Side-chain substitutions in a nanobody designed against a carboxyltransferase domain

The starting design was a 126-residue nanobody modelled against a carboxyltransferase domain-containing protein from Actinomycetes. It sat with CDR1 and CDR2 against target loops, while CDR3 and a few framework residues covered a largely aromatic surface. All structures and outcomes described here were computed, and none was measured in an experiment.

Target sequence: MGEEAVLLELGSLDDVLLVHRALAAARPDGLVDLVPAARTVLAVTDARGPALAAVGAWLHTTAERVLRPDGGDAIASAAGASDRPEVVIPVRYDGADLLETAALLGMDADGLVARHTGCVWTVAFSGFAPGFAYLVGGAAWPLEVPRLSVPRTAVPAGAVALAGAFGGVYPRSSPGGWRIIGRTDTVLWDTAADPPARLVPGDRVRFVRVTA

Starting nanobody: QVQLVESGGGLVQPGGSLRLSCAASGFSIDSEDVYAIGWFRQAPGQGLEAVAAIVGIGGSLYYADSVKGRFTISRDNSKNTLYLQMNSLRAEDTAVYYCAADLPNSDYPPIMFAYWGQGTLVTVSS

Residues are numbered sequentially along each chain, not by an antibody scheme. Each variant was made from the baseline, meaning the best design up to that point, and compared with it.

Y115V, in CDR3, left predicted affinity about the same and was not kept. Neither tyrosine nor valine made steady contact with the target, which probably explains the tolerance. Elsewhere, binder P109 lost a backbone hydrogen bond to target R147 and gained contact with target A38.

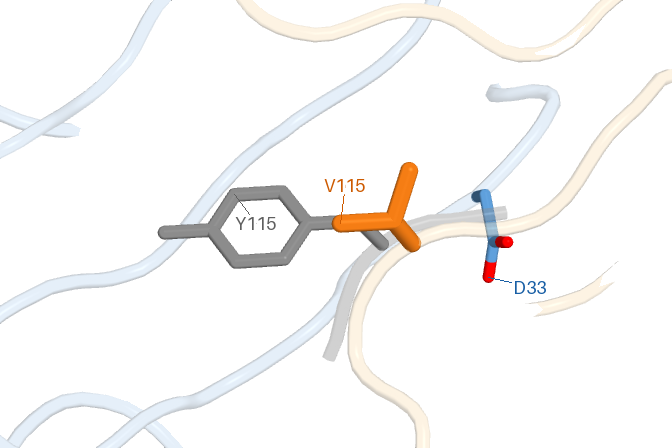
Y115V near target D33, with the old side chain in gray, the new one in orange and the target in blue. Each close-up shows one of several predicted models, with close polar atoms joined by dashes; the text goes by what most predictions agree on, which may be fewer bonds.

With Y35F in CDR1, the modelled interaction got much weaker. The tyrosine had rested against target R147, P151 and G177 and hydrogen-bonded to the backbone of L148 and G177. The variant could not be placed reliably. Phenylalanine keeps the ring and lacks only the hydroxyl, suggesting that those hydrogen bonds helped anchor the nanobody.

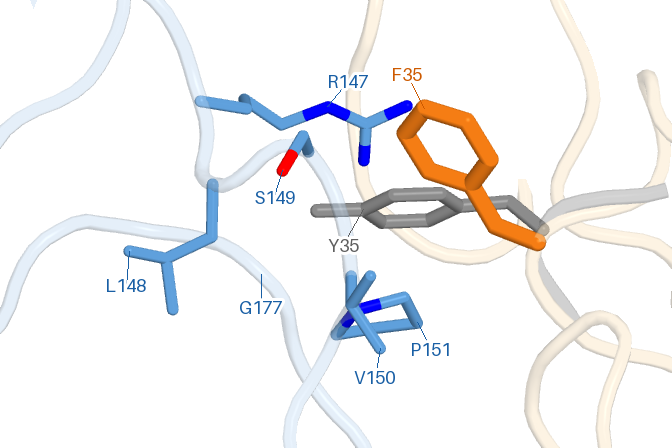
Y35F laid onto the baseline pose, beside target R147, L148, P151 and G177.

The CDR3 substitution F113N was expected to reduce affinity. Phenylalanine had lain against target F128, and with asparagine the binding pose became uncertain. A small polar amide is probably a poor partner for that hydrophobic ring.

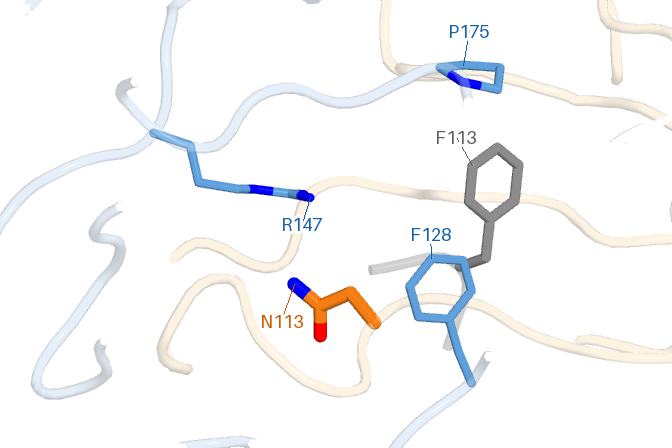
F113N laid onto the baseline pose, with target F128, R147 and P175.

D102Y, also in CDR3, had a strongly negative predicted effect. Aspartate had formed a salt bridge with target R147, which a bulky, neutral tyrosine cannot reproduce. Losing the charge pair is a likely cause, although the variant gave no dependable pose to inspect.

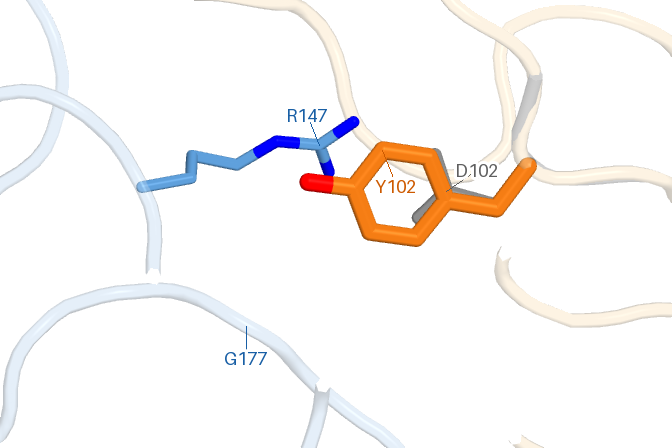
D102Y laid onto the baseline pose, near target R147 and G177.

Predicted binding hardly changed with Y108V in CDR3, and the baseline stayed. Neither side chain held a steady contact. A new backbone hydrogen bond from binder D107 to target R39 may have offset the loss of the bond between binder P109 and target R147.

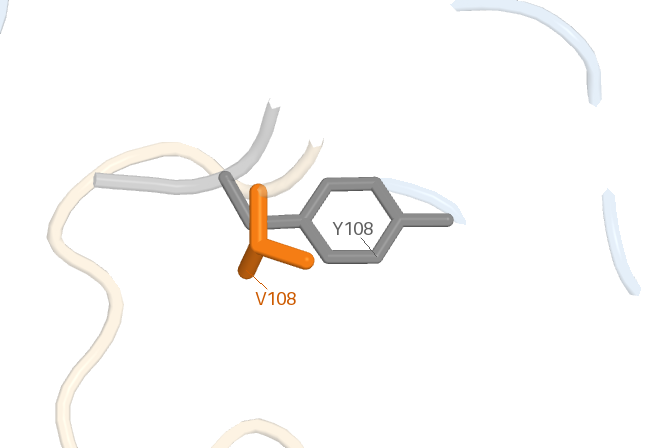
Y108V, with the baseline laid onto the variant's pose.

The Y35V variant was predicted to bind worse, and its placement was uncertain. Valine, like phenylalanine, has no hydroxyl to offer the backbone of target L148 and G177, which fits a role for those bonds. The contacts do not explain why removing the ring as well gave a milder loss.

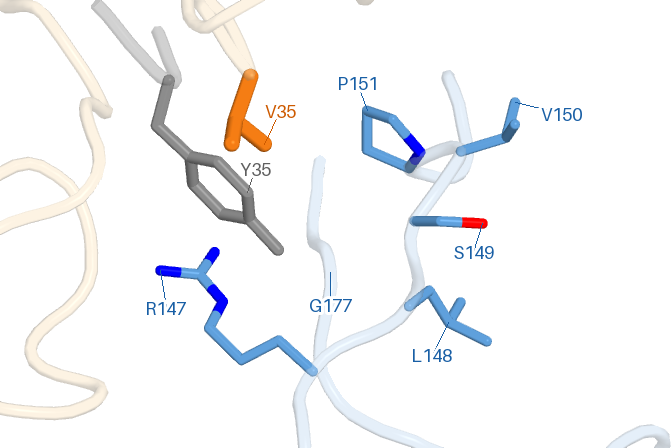
Y35V beside target R147, L148, P151 and G177.

Y108I was neutral for predicted affinity and was set aside. Isoleucine, like tyrosine and valine, found no lasting partner on the target. The pose shifted and binder P109 lost its backbone hydrogen bond to target R147, at no evident cost.

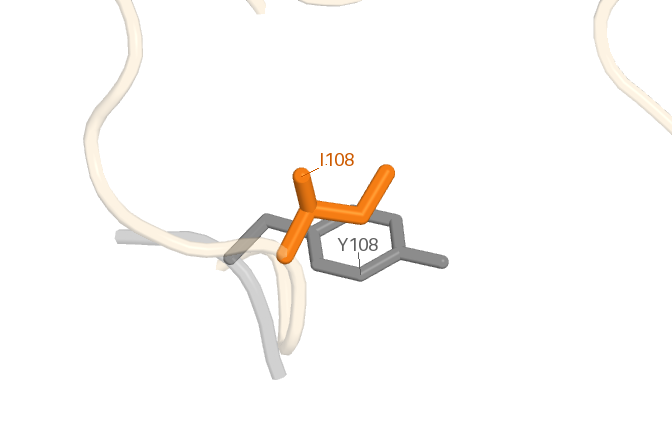
Y108I, with the baseline laid onto the variant's pose.

Combining Y35V with Y62V in CDR2 made the modelled interaction far weaker and left no trustworthy pose. Binder Y62 had covered target T153, A154, S174 and P175, a surface that valine is probably too short to span. The drop exceeded that of Y35V alone, suggesting that Y62 made its own contribution.

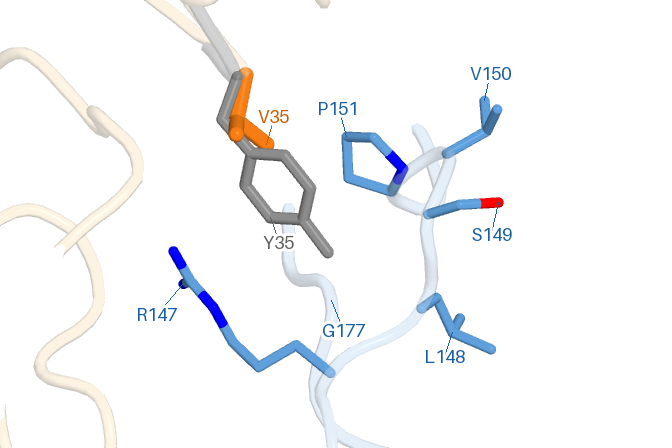
Y35V from the paired variant, laid onto the baseline pose near target R147, L148, P151 and G177.

P110R, in CDR3, was expected to reduce affinity sharply. Proline had fitted against target A163, G164 and F166, with its backbone hydrogen-bonded to W178. The variant had no reliable pose. A long, charged arginine may crowd this site, and it also gives up proline's restraint on the loop.

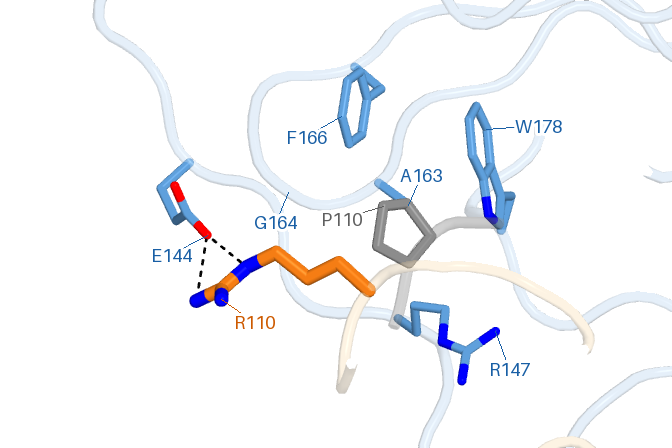
P110R among target R147, A163, G164, F166 and W178.

Together, the CDR3 substitutions P109Y and M112P were predicted to enhance affinity, and both entered the baseline. Binder position 109 lost its backbone hydrogen bond to target R147, and the tyrosine made no steady contact in this model. Binder M112 had touched target F128, F132, Y170 and W178, with a backbone hydrogen bond to Y134, whereas proline simply lay against Y134 and W178. These contacts do not account for the gain. Proline may have stiffened the loop in a useful shape, but neither substitution was made alone, so neither can take the credit.

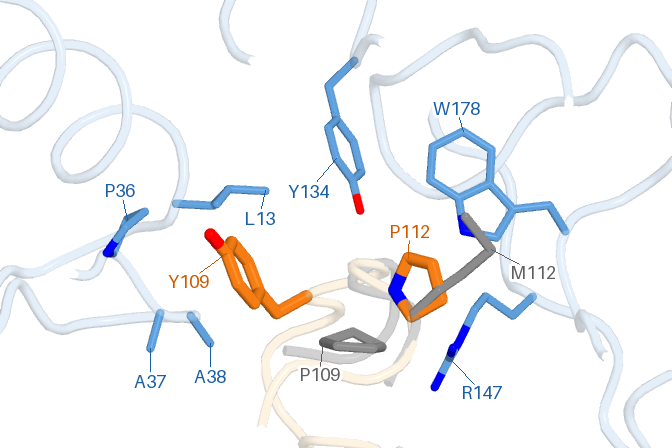
P109Y and M112P, with target residues including Y134, R147 and W178.

Against this new baseline, the predicted effect of D102E was negative. Glutamate kept the salt bridge to target R147, so the pairing alone does not explain the loss. Its extra methylene may make the geometry less favorable. Taken with D102Y, this suggests that both charge and length matter here.

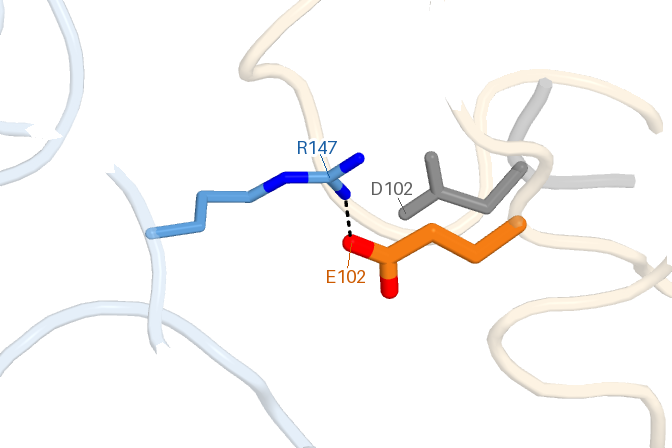
D102E beside target R147.

The CDR3 variant P104K was predicted to bind far better and became the baseline. Proline had only grazed target R147, and lysine only brushed target S149, so direct contacts leave this large effect unexplained. Removing a proline may have let the loop settle differently. In the resulting baseline, binder Y108 touched target P28 and A54, and binder Y109 engaged target R147.

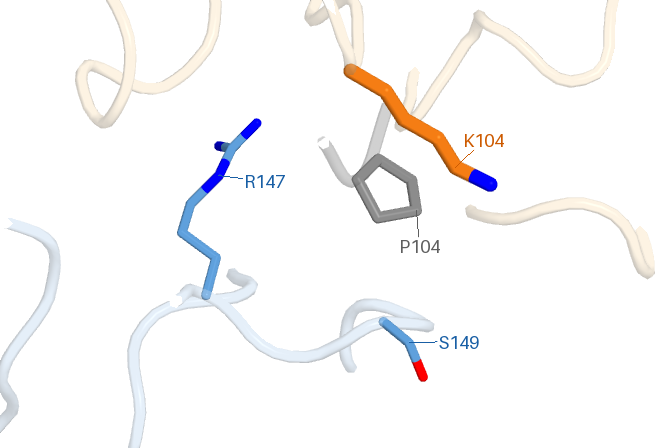
P104K near target R147 and S149.

The modelled interaction got much weaker with Y62D. In the baseline, this CDR2 tyrosine covered target T153, A154, S173, S174 and P175 and hydrogen-bonded to the backbone of S173. Aspartate retained only T153 and P175, and binder framework residue F40 lost contact with target F128. As with valine, a short side chain seems unable to replace the broad ring and its hydroxyl.

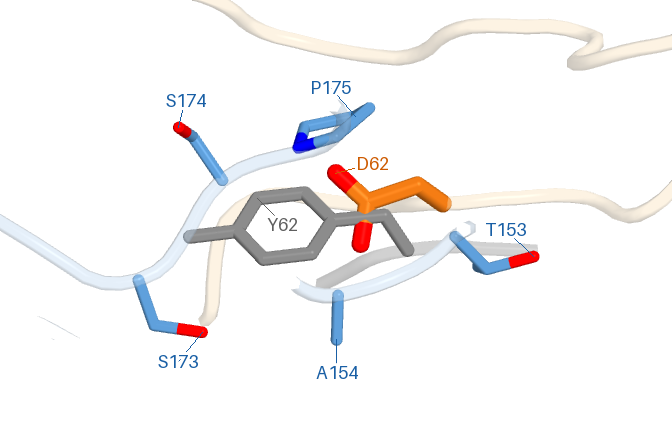
Y62D with target T153, A154, S173, S174 and P175.

I111L, in CDR3, made no appreciable difference to predicted affinity and was not carried forward. Isoleucine had touched target A54, A57, F125 and Y134, while leucine kept only Y134. A similar hydrophobic side chain apparently sufficed, even with a narrower set of steady contacts.

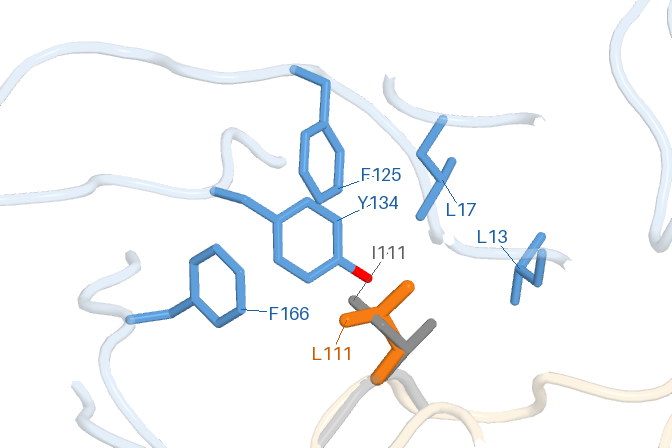
I111L near target F125, Y134 and F166, with the baseline laid onto the variant's pose.

A large loss of affinity was predicted for Y109K. The tyrosine had leaned on target R147 and hydrogen-bonded to its backbone, whereas lysine made no steady contact. The pose shifted, with binder Y62 leaving target T153 and binder I111 meeting target F166. An aromatic ring can lie along an arginine, while another positive charge may be repelled.

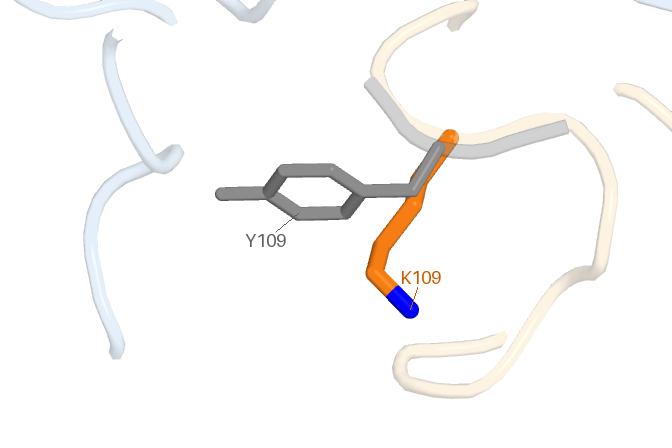
Y109K, with the baseline laid onto the variant's pose.

D33S, in the binder's CDR1, left the modelled interaction essentially unchanged and was not adopted. Neither aspartate nor serine engaged the target steadily, so this charge appeared dispensable.

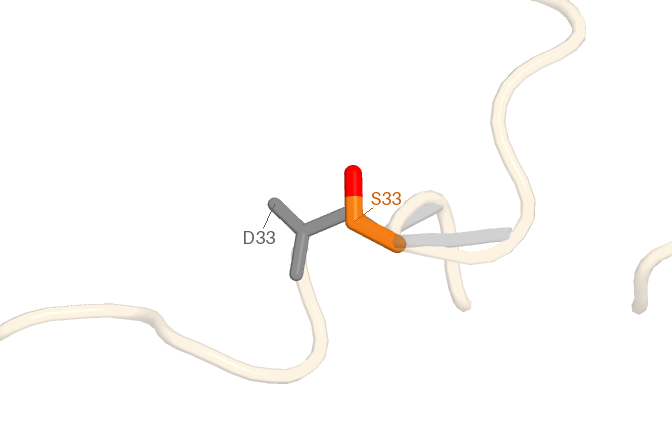
Binder D33S, with the baseline laid onto the variant's pose.

The variant carrying Y108R and P110A was predicted to bind much worse. Binder position 108 exchanged target P28 and A54 for L13. Binder P110 had contacted target R147, A163, G164 and F166, but alanine kept only A163, along with the backbone hydrogen bond to W178. The pose moved, and binder Y35 lost its bond to the backbone of target G177. Binder Y109 lost its bond to the backbone of target R147, bonding to that residue through its own backbone instead. Losing the proline ring is a plausible cause, consistent with P110R, but the arginine at 108 may share the blame.

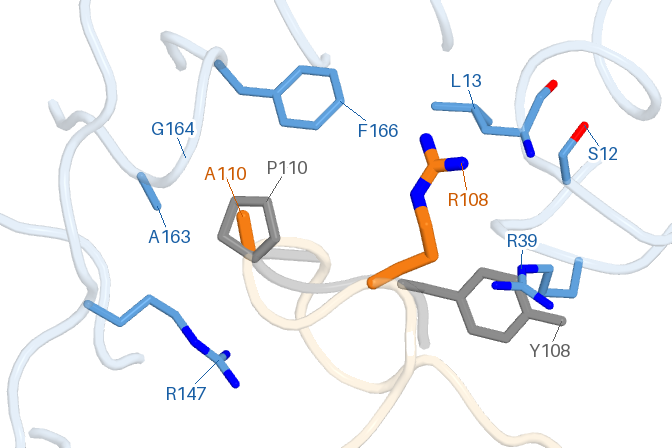
Y108R and P110A near target L13, R147, A163 and F166, with the baseline laid onto the variant's pose.

A114P, in CDR3, had a positive predicted effect and was kept. Alanine and proline alike made only glancing contact with target A54, but binder L103 gained a backbone hydrogen bond to target R147. The proline may therefore have acted indirectly, by shaping the loop.

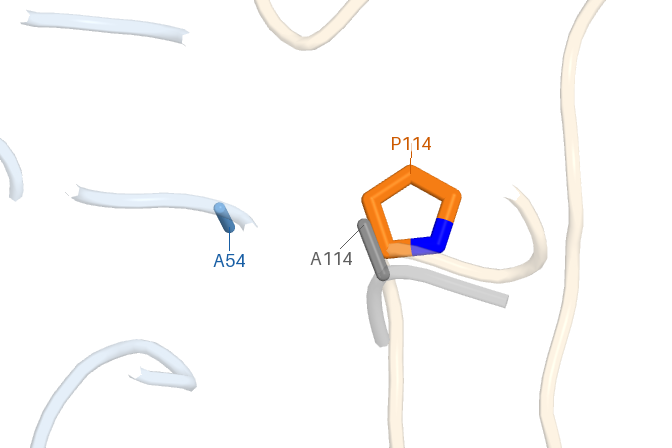
A114P near target A54.

The best design overall carried P104K, P109Y, M112P and A114P. It was predicted to bind far better than the starting nanobody, and its interface was modelled with confidence.

Final nanobody: QVQLVESGGGLVQPGGSLRLSCAASGFSIDSEDVYAIGWFRQAPGQGLEAVAAIVGIGGSLYYADSVKGRFTISRDNSKNTLYLQMNSLRAEDTAVYYCAADLKNSDYYPIPFPYWGQGTLVTVSS

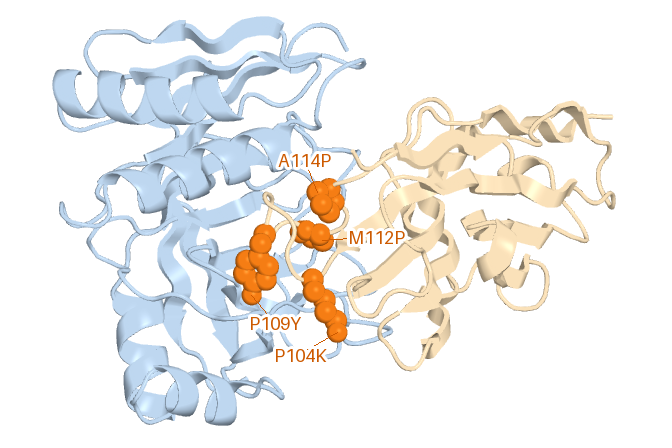
The final complex, with the target in pale blue, the binder in pale orange and the side chains that differ from the start as orange spheres.

For this target, the predictions favor tyrosines at binder positions 35 and 62, where the rings cover target loops and the hydroxyls reach their backbone. Around target R147, they favor a short acidic aspartate at binder position 102 and tyrosine over lysine at 109. The hydrophobic surface appears to suit binder P110 against target A163 and F166, isoleucine or leucine at binder position 111 against target Y134, and binder F113 against target F128.

The predictions also favor binder K104, P114 and, in company with Y109, P112, possibly because of the shape they give CDR3. Binder positions 33 and 115 tolerated the substitutions tried, and 108 accepted valine or isoleucine in the starting design. The changes to avoid, on this computed evidence, are removing the hydroxyl at 35, shortening 62, enlarging 102, placing a positive charge at 109 or 110, and replacing the ring at 113 with a small polar group.